The target is the regulatory protein Cro of Enterobacteria phage 434: MQTLSERLKKRRIALKMTQTELATKAGVKQQSIQLIEAGVTKRPRFLFEIAMALNCDPVWLQYGTKRGKAA

The starting binder is an antibody Fv: VH: EVQLLESGGGLVQPGGSLRLSCAASGFTFSTYVMSWVRQAPGKGLEWVSSILGSGSNAYYADSVKGRFTISRDNSKNTLYLQMNSLRAEDTAVYYCARNGFIGDPSEDNNAVWGQGTTVTVSS VL: QAVLTQPASLSASPGASASLTCTLRSGISVDDYSIYWYQQKPGSPPQYLLRYSSDDVKQQGSGVPSRFSGSKDASANAGILLISGLQSEDEADYYCMIIHNRSFVFGGGTKLTVL

Here is the predicted structure of the unmutated complex.
């Protein structure tokens, strides 16, 4: 089961974006992306903005497609 | 209580312009994604545009790209839609909507809709 | 090809159940989306009903009766809105929506008649 951190990082790398590029596209600080990918932030305030920048569903980003657990 | 009130609709000729406004109250406006959704007479719902809480990122339906501009003024709790180069197919009721994606999408985040404002594009 | 397809109309009797479908086009999978559902009565704006991704990841709209529920039929590539114990006030238009390709995509809507 992937975590929010793993889904975000995997999606960002697949889109060939740095953390800074993703942060700019989402309109957030780079540190916000860094803290999510490090597993520190588990409930991001800008989840929708980040999901749009990653071109993915925000509920999927937070919880995945299975049991919906976020780690 | 959360309220959204649209205004600025009216009759306009093809090629004309209108600016819609949506006055928001009862919530922290700047933290929500806001959207315009329209409904042509006798037709279904069509998403038009969304703007993120900061106002820096906006998204548009292909049918309106380059003609419509969404904006917000967080100091006035107001959402705007600038509509240029209007066409007959833009005739619709335009709804202002608050999206429920603040923080955690598993939380109870009701989408709230205004009553709509009518735009008629006719020669 | 439309991203979401809904039947134009559906009829059911008071007290029965109605199952409203929202089918995603080929090339995208219902398993990858939250399905959002809205109700619209004549002369009124739409009202949010619920969102369904899975039994563990779902949300009931505030004040929406529990007789409204969501599910998915993966073999049909469809989201499902189930309305049990139908009441006359459930007669309305019902729309599904997904967030796809940086867009909010609505289905064409289903007119539910209770008779």
């Amino acid at each position: 089961m992937q975590t929010l951190s793993e889904r975000l990082k995997k999606r960002r790398i697949a889109l060939k974006m740095t953390q800074t590029e993703l942060a700019t596209k989402a309109g957030v600080k780079q540190q916000s992306i860094q803290l999510i990918e490090a597993g520190v932030t588990k409930r991001p305030r800008f989840l929708f903005e980040i999901a749009m920048a990653l071109n993915c569903d925000p509920v999927w980003l937070q919880y995945g497609t299975k049991r919906g657990k976020a780690a | 209580e959360v309220q959204l009130l649209e205004s600025g609709g009216g009759l306009v000729q093809p090629g004309g312009s209108l600016r819609l406004s949506c006055a928001a109250s009862g919530f922290t406006f700047s933290t929500y994604v806001m959207s315009w959704v329209r409904q042509a007479p006798g037709k279904g719902l069509e998403w038009v545009s969304s703007i993120l809480g900061s106002g820096s990122n906006a998204y548009y339906a292909d049918s309106v790209k380059g003609r419509f501009t969404i904006s917000r003024d967080n100091s006035k709790n107001t959402l705007y839609l600038q509509m240029n180069s209007l066409r007959a197919e833009d005739t619709a009721v335009y709804y202002c909507a608050r999206n429920g994606f603040i923080g955690d999408p598993s939380e109870d985040n009701n989408a709230v809709w205004g009553q709509g404002t009518t735009v008629t594009v006719s020669s | 090809q439309a991203v979401l397809t809904q039947p134009a109309s559906l009829s059911a009797s008071p007290g029965a159940s109605a199952s409203l479908t929202c089918t995603l086009r080929s090339g995208i999978s219902v398993d990858d989306y939250s399905i959002y559902w809205y109700q619209q009565k004549p002369g009124s704006p739409p009202q949010y009903l619920l969102r369904y991704s899975s039994d563990d990841v779902k949300q009931q709209g505030s004040g929406v009766p529990s007789r409204f529920s969501g599910s998915k039929d993966a073999s049909a590539n469809a989201g499902i809105l189930l309305i049990s114990g139908l009441q006359s006030e459930d007669e309305a238009d019902y729309y599904c929506m997904i967030i796809h390709n940086r867009s909010f995509v609505f289905g064409g809507g289903t007119k539910l008649t209770v008779l």

Heavy- and light-chain residues carry the prefixes H: and L:, and unprefixed residues belong to Cro. Numbering is sequential along each chain. All structures and binding outcomes here come from a structure prediction model, not from experiment.

The site on Cro is mostly helical. At the start, F48 is surrounded by H:V33, H:L52, H:F101 and L:F104. H:Y59 and L:I99 meet M52, while H:F101 and L:I99 cover P58. L:R51 rests on V59 and L:V57 on Y63. Among Cro's charged residues, E49 touches H:L52, D57 hydrogen-bonds to L:S34, and K25 lies near L:R102. This Fv is the first working design, and each new design is compared with the working design of the moment.

## Design 1

Problem: What does H:Y59V/H:D104L/H:S106W do, shrinking a CDR-H2 residue and making CDR-H3 more hydrophobic?

Solution: Predicted binding is essentially unchanged, so the working design stays. Valine loses the tyrosine's contact with M52, and H:W106 finds no steady partner. However, H:L104 reaches R45 and L:N101 gains a hydrogen bond to N55, so gains may offset the loss.

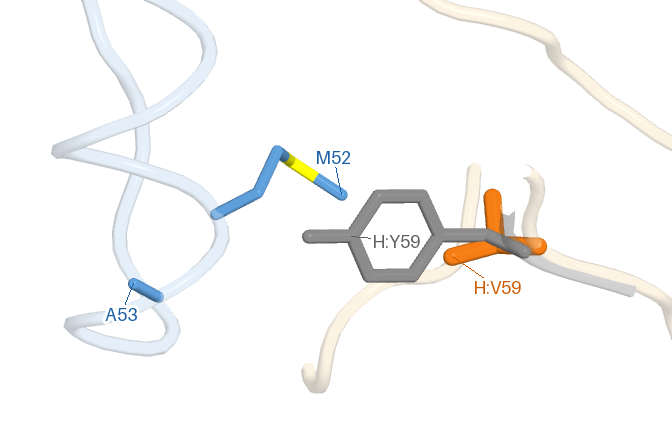
H:Y59V beside M52 and A53, with the old side chain gray, the new one orange and target residues blue. Each close-up shows one of several predicted models, with close polar atoms joined by dashes; the description keeps to bonds found in a majority of the models.

## Design 2

Problem: How does L:Y33R/L:S34R/L:I99L fare, with two new positive charges in CDR-L1 and a reshaped CDR-L3 side chain?

Solution: It makes little difference to predicted binding and is not kept. Arginine could in principle pair with D57, replacing the serine's hydrogen bonding. The modelled placement is too uncertain to show this, or whether leucine still covers M52 and P58.

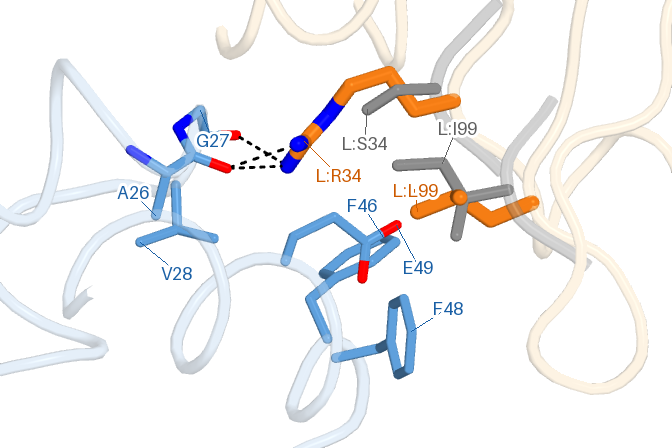
L:S34R/L:I99L near A26, F46, F48 and E49, with the old binder overlaid on the new pose.

## Design 3

Problem: What follows from H:L52F/L:V57N/L:I99W, which puts rings in CDR-H2 and CDR-L3 and an amide in CDR-L2?

Solution: The set is predicted to impair binding and is dropped. The original aliphatic residues touch F48, E49, Y63, M52 and P58, whereas the variant cannot be placed reliably. Crowding or lost hydrophobic contact is plausible, but no single substitution can be blamed.

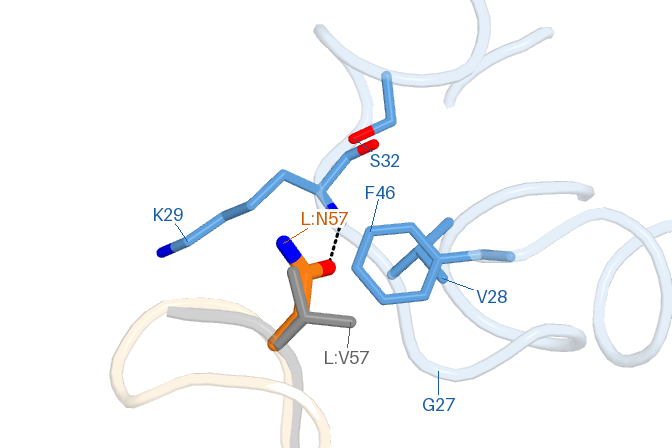
L:V57N near G27, K29 and F46, with the old binder overlaid on the new pose.

## Design 4

Problem: L:R102 in CDR-L3 sits near K25, another positive charge. What does the neutralizing L:R102N do?

Solution: Predicted binding holds about level, and arginine stays. Asparagine removes the like-charge pairing, touches N55 and hydrogen-bonds to it through the backbone. The binder also shifts, taking H:L52 and H:F101 off F48, which may cancel any benefit.

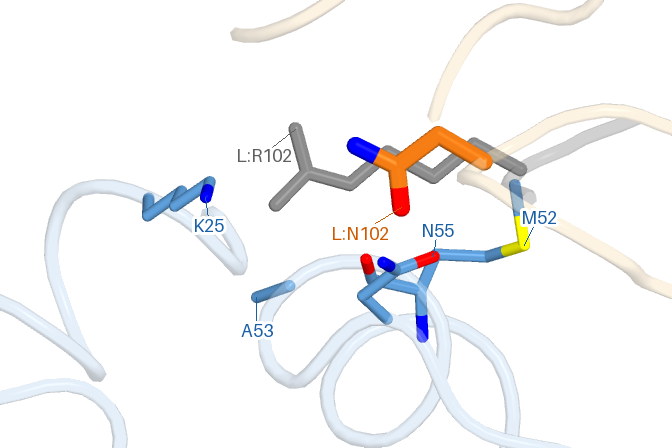
L:R102N with K25, M52 and N55.

## Design 5

Problem: Does it matter if L:N101S shortens the neighboring polar residue?

Solution: Predicted binding is reduced, so asparagine is retained. It only grazes N55, yet the serine variant has no dependable binding position. That faint contact does not explain the loss.

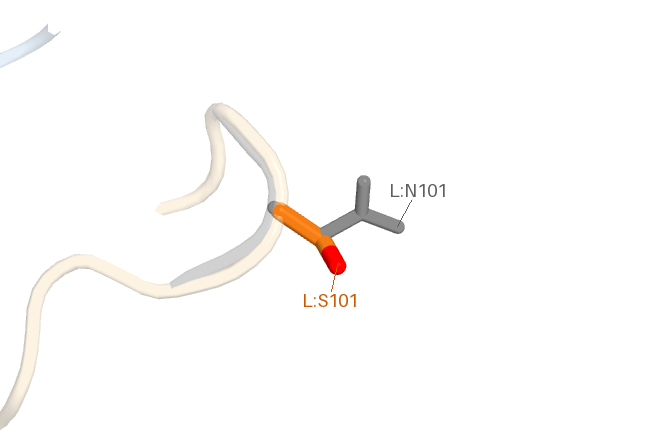
L:N101S, with the old binder overlaid on the new pose.

## Design 6

Problem: What happens when H:G103T gives a CDR-H3 glycine a small, branched, polar side chain?

Solution: Binding is predicted to be much the same, and threonine is not adopted. Unlike glycine, it settles against L47 and makes a backbone hydrogen bond to R43. Meanwhile, L:S34 loses its backbone bond to D57 and L:R51 leaves V59, suggesting a trade between contacts.

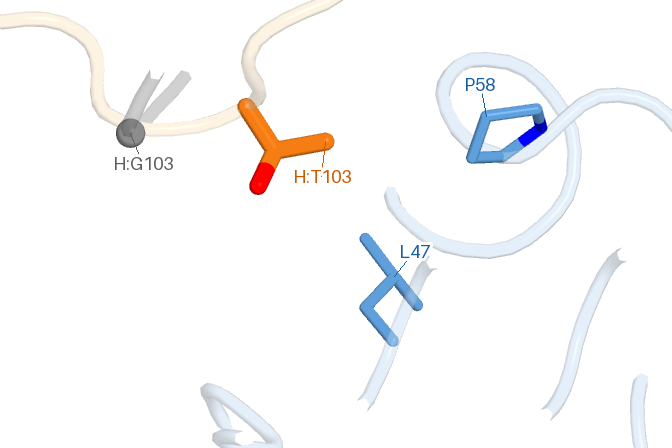
H:G103T near L47 and P58, with the old binder overlaid on the new pose.

## Design 7

Problem: How does H:G103V fare, with a methyl group where threonine has a hydroxyl?

Solution: It is predicted to improve binding and enters the working design. Where glycine has no steady partner, valine nestles against R43, L47 and Q62, with backbone hydrogen bonds to R43 and Y63. Since the similarly shaped threonine brings no gain, this spot appears to prefer a fully nonpolar side chain.

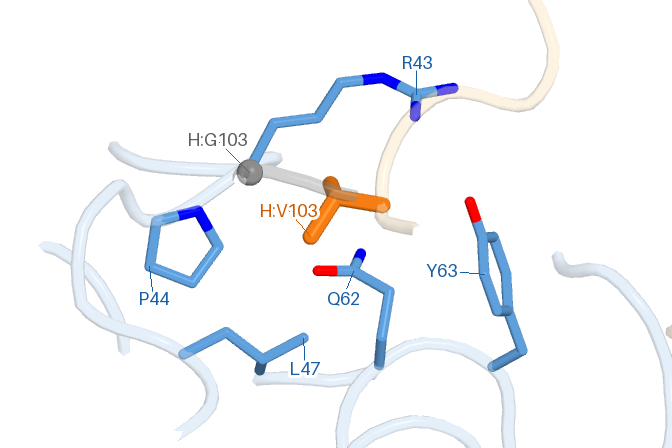
H:G103V among R43, L47, Q62 and Y63, with the old binder overlaid on the new pose.

## Design 8

Problem: What is the effect of loosening the CDR-H3 backbone with H:P105G?

Solution: Predicted binding barely moves, and proline remains. Either residue only brushes Cro. H:S106 gains a hydrogen bond to R43, but H:V103 stops packing against R43 and L47, so the loop seems to rearrange without net benefit.

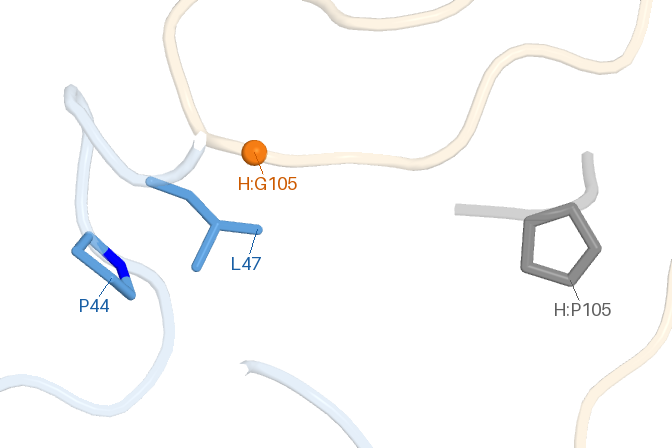
H:P105G near P44 and L47, with the old binder overlaid on the new pose.

## Design 9

Problem: What comes of H:L52Q/L:D32V/L:Y33S, which makes CDR-H2 more polar and removes a charge and a ring from CDR-L1?

Solution: Predicted binding is improved, and all three substitutions carry forward. L:V32 lies against W60, whereas the aspartate only skims W60 and D57. H:Q52 keeps the E49 contact but gives up F48, and L:S33 loses a marginal touch on D57. A nonpolar group by tryptophan and an amide by glutamate both make chemical sense, though their contributions cannot be separated.

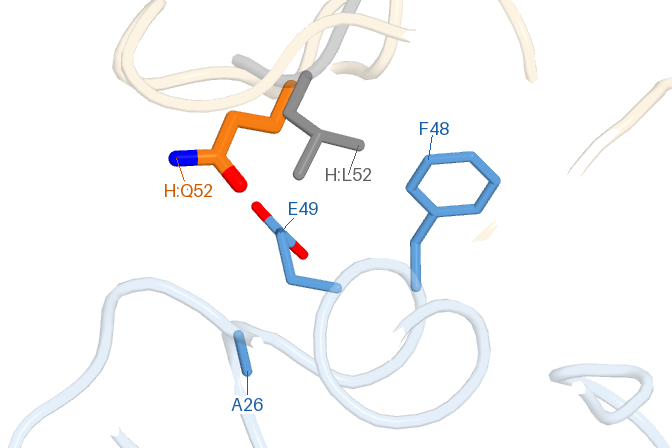
H:L52Q with A26, F48 and E49.

## Design 10

Problem: How does the interface respond to H:Q52F/H:V103P/L:V57F, which alters three contacting residues?

Solution: Predicted binding falls sharply, and the set is discarded. The old residues meet E49, the R43, L47 and Q62 patch, and Y63, respectively, while the new complex is too uncertain to read. Proline restricts the backbone and phenylalanines need room, so any of the three could contribute.

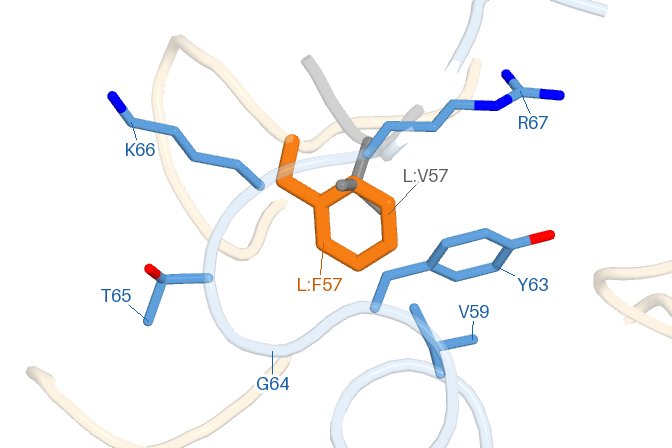
L:V57F with V59, Y63 and K66.

## Design 11

Problem: What does H:F101I/L:V32H/L:S34N do, removing a CDR-H3 ring while changing two CDR-L1 contacts?

Solution: It is predicted to impair binding and is set aside. The binder sits differently: H:I101 lacks the ring's contacts with F48 and P58, L:H32 meets R45 instead of W60, and L:N34 bonds to the G27 backbone instead of D57. The new contacts apparently fail to replace the old ones.

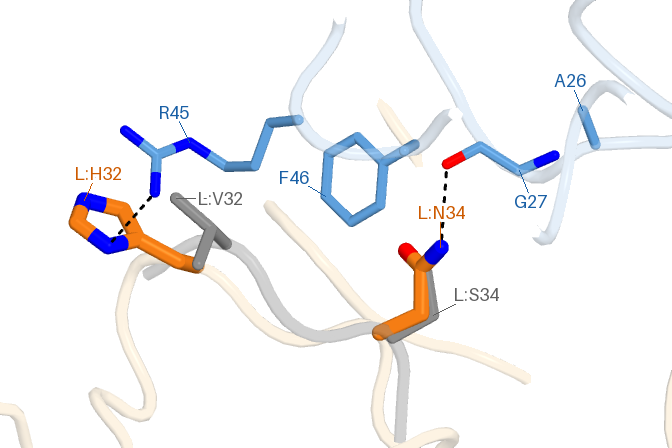
L:V32H/L:S34N near G27 and R45, with the old binder overlaid on the new pose.

## Design 12

Problem: What results from placing a larger ring in CDR-L3 with L:H100Y?

Solution: There is no clear change in predicted binding, so histidine stays. Tyrosine reaches N55, where histidine has no lasting contact, but L:I99 loses M52. An added contact need not be a net gain.

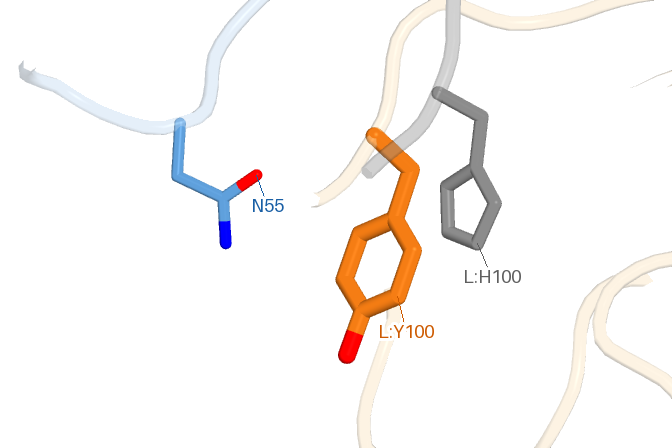
L:H100Y beside N55.

## Design 13

Problem: How does H:F101M fare, exchanging an aromatic ring for a flexible hydrophobic chain?

Solution: Predicted binding is about the same, and phenylalanine is kept. Methionine holds neither F48 nor P58, but H:I102 takes up F48 and H:V103 takes up P58. These neighbors may compensate for the missing ring.

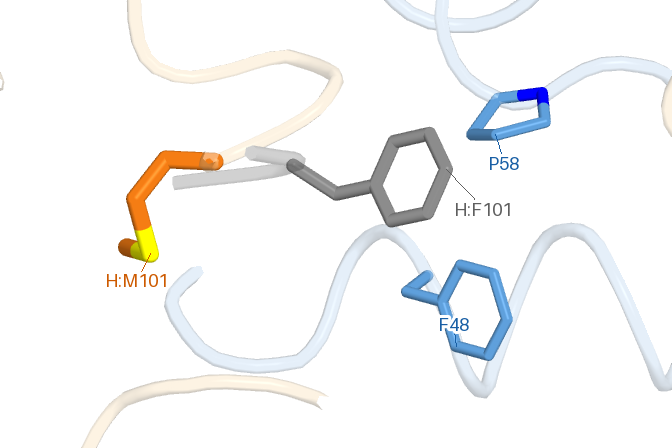
H:F101M with F48 and P58.

## Design 14

Problem: What happens with H:N57L/L:V32I/L:R102N, which adds hydrophobic surface to CDR-H2 and CDR-L1 and removes a CDR-L3 charge?

Solution: The set leaves predicted binding roughly unchanged and is not carried forward. H:L57 trades a hydrogen bond to the A26 backbone for packing against A26 and E49, and L:I32 still meets W60. L:N102 avoids the like charge at K25 but lacks the hydrogen bond that arginine now makes to the M52 backbone. These exchanges may balance.

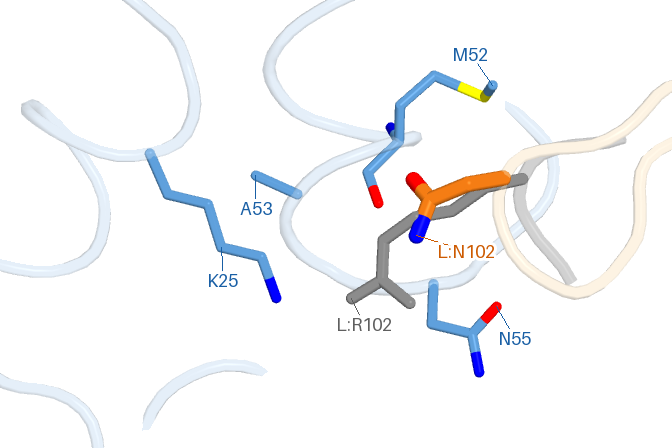
L:R102N beside K25, M52 and N55.

## Design 15

Problem: What is the result of H:V103G/L:V57Q/L:R102E, which restores glycine, adds an amide and reverses a charge?

Solution: Predicted binding is reduced, and the working design stands. Glycine gives up R43, L47 and Q62, while L:Q57 still touches Y63. L:E102 stays against M52 but loses the hydrogen bond there and forms no salt bridge with K25. Given design 7, losing H:V103 is a likely contributor.

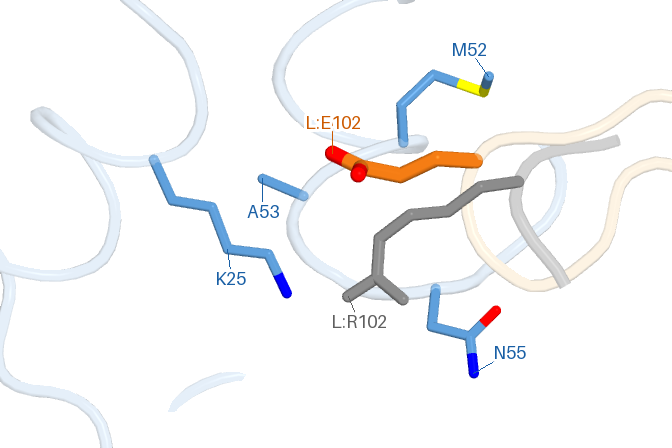
L:R102E with K25, M52 and N55.

## Design 16

Problem: How does L:V57W/L:N101W/L:R102N fare, bringing tryptophans into CDR-L2 and CDR-L3?

Solution: It is predicted to impair binding greatly and is rejected. L:W57 extends from Y63 across T65, K66 and R67, L:W101 engages N55, and L:N102 still touches M52. Yet H:V33 and H:F101 lose F48, although H:Q52 and H:I102 move onto it. Bulk at the edges may disturb the central fit, but the contacts do not fully explain so large a drop.

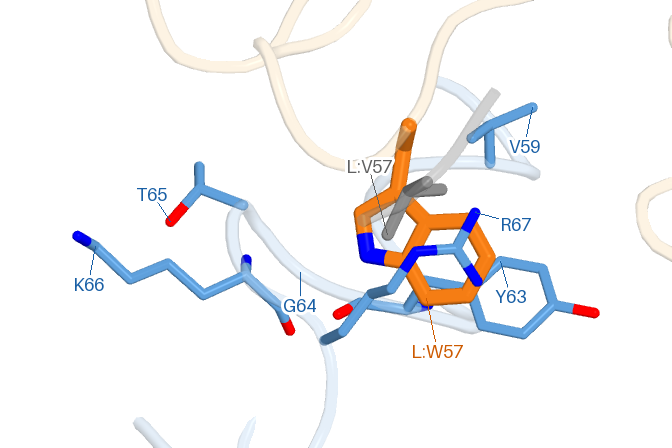
L:V57W with Y63, T65, K66 and R67.

## Design 17

Problem: What does H:N57L/H:N99D/H:I102S do, combining a CDR-H2 leucine with a more polar CDR-H3?

Solution: Binding is predicted to improve, and all three substitutions join the working design. H:L57 rests against A26 in place of hydrogen-bonding to its backbone. Neither CDR-H3 position contacts Cro steadily, before or after, so any effect there is presumably indirect. H:N57L also appears in the neutral design 14 and cannot take the credit alone.

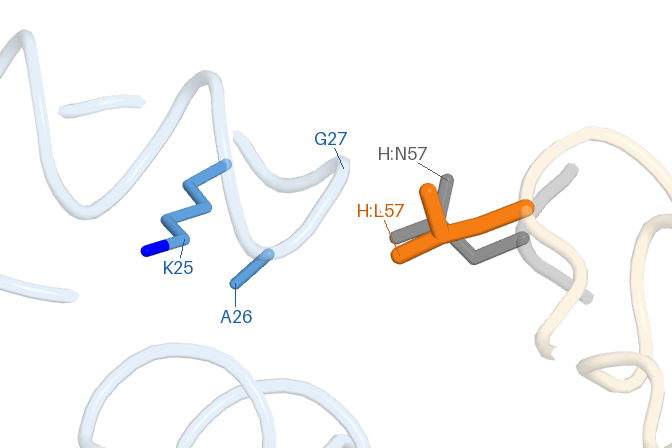
H:N57L with K25, A26 and G27.

## What the predictions favor

Design 17 is the best overall, with predicted binding far better than at the start, although its modelled interface is only moderately certain. It carries H:L52Q/H:N57L/H:N99D/H:I102S/H:G103V/L:D32V/L:Y33S.

Its sequence is: VH: EVQLLESGGGLVQPGGSLRLSCAASGFTFSTYVMSWVRQAPGKGLEWVSSIQGSGSLAYYADSVKGRFTISRDNSKNTLYLQMNSLRAEDTAVYYCARDGFSVDPSEDNNAVWGQGTTVTVSS VL: QAVLTQPASLSASPGASASLTCTLRSGISVDVSSIYWYQQKPGSPPQYLLRYSSDDVKQQGSGVPSRFSGSKDASANAGILLISGLQSEDEADYYCMIIHNRSFVFGGGTKLTVL

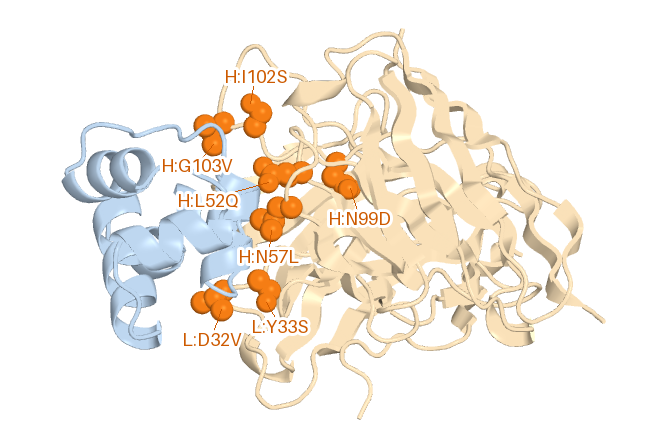
The final complex, with Cro pale blue, the binder pale orange and side chains that differ from the start as orange spheres.

The predictions favor a hydrophobic center, with H:V33, H:Y59, H:F101, L:I99 and L:F104 covering F48, M52 and P58. The clearest single preference is for a small, branched, nonpolar residue, H:V103, beside R43 and Q62.

Around that center, they favor an amide at H:Q52 for E49, a small hydrogen-bonding group at L:S34 for D57, and aliphatic side chains at L:V32 for W60, L:V57 for Y63 and H:L57 for A26. These preferences are less certain because they come from grouped substitutions.

The predictions argue against serine in place of L:N101, and against combinations that remove H:V103, change H:F101 together with the CDR-L1 contacts, or put large rings at H:Q52 or L:V57. Removing the charge of L:R102 brings no predicted advantage, despite its closeness to K25.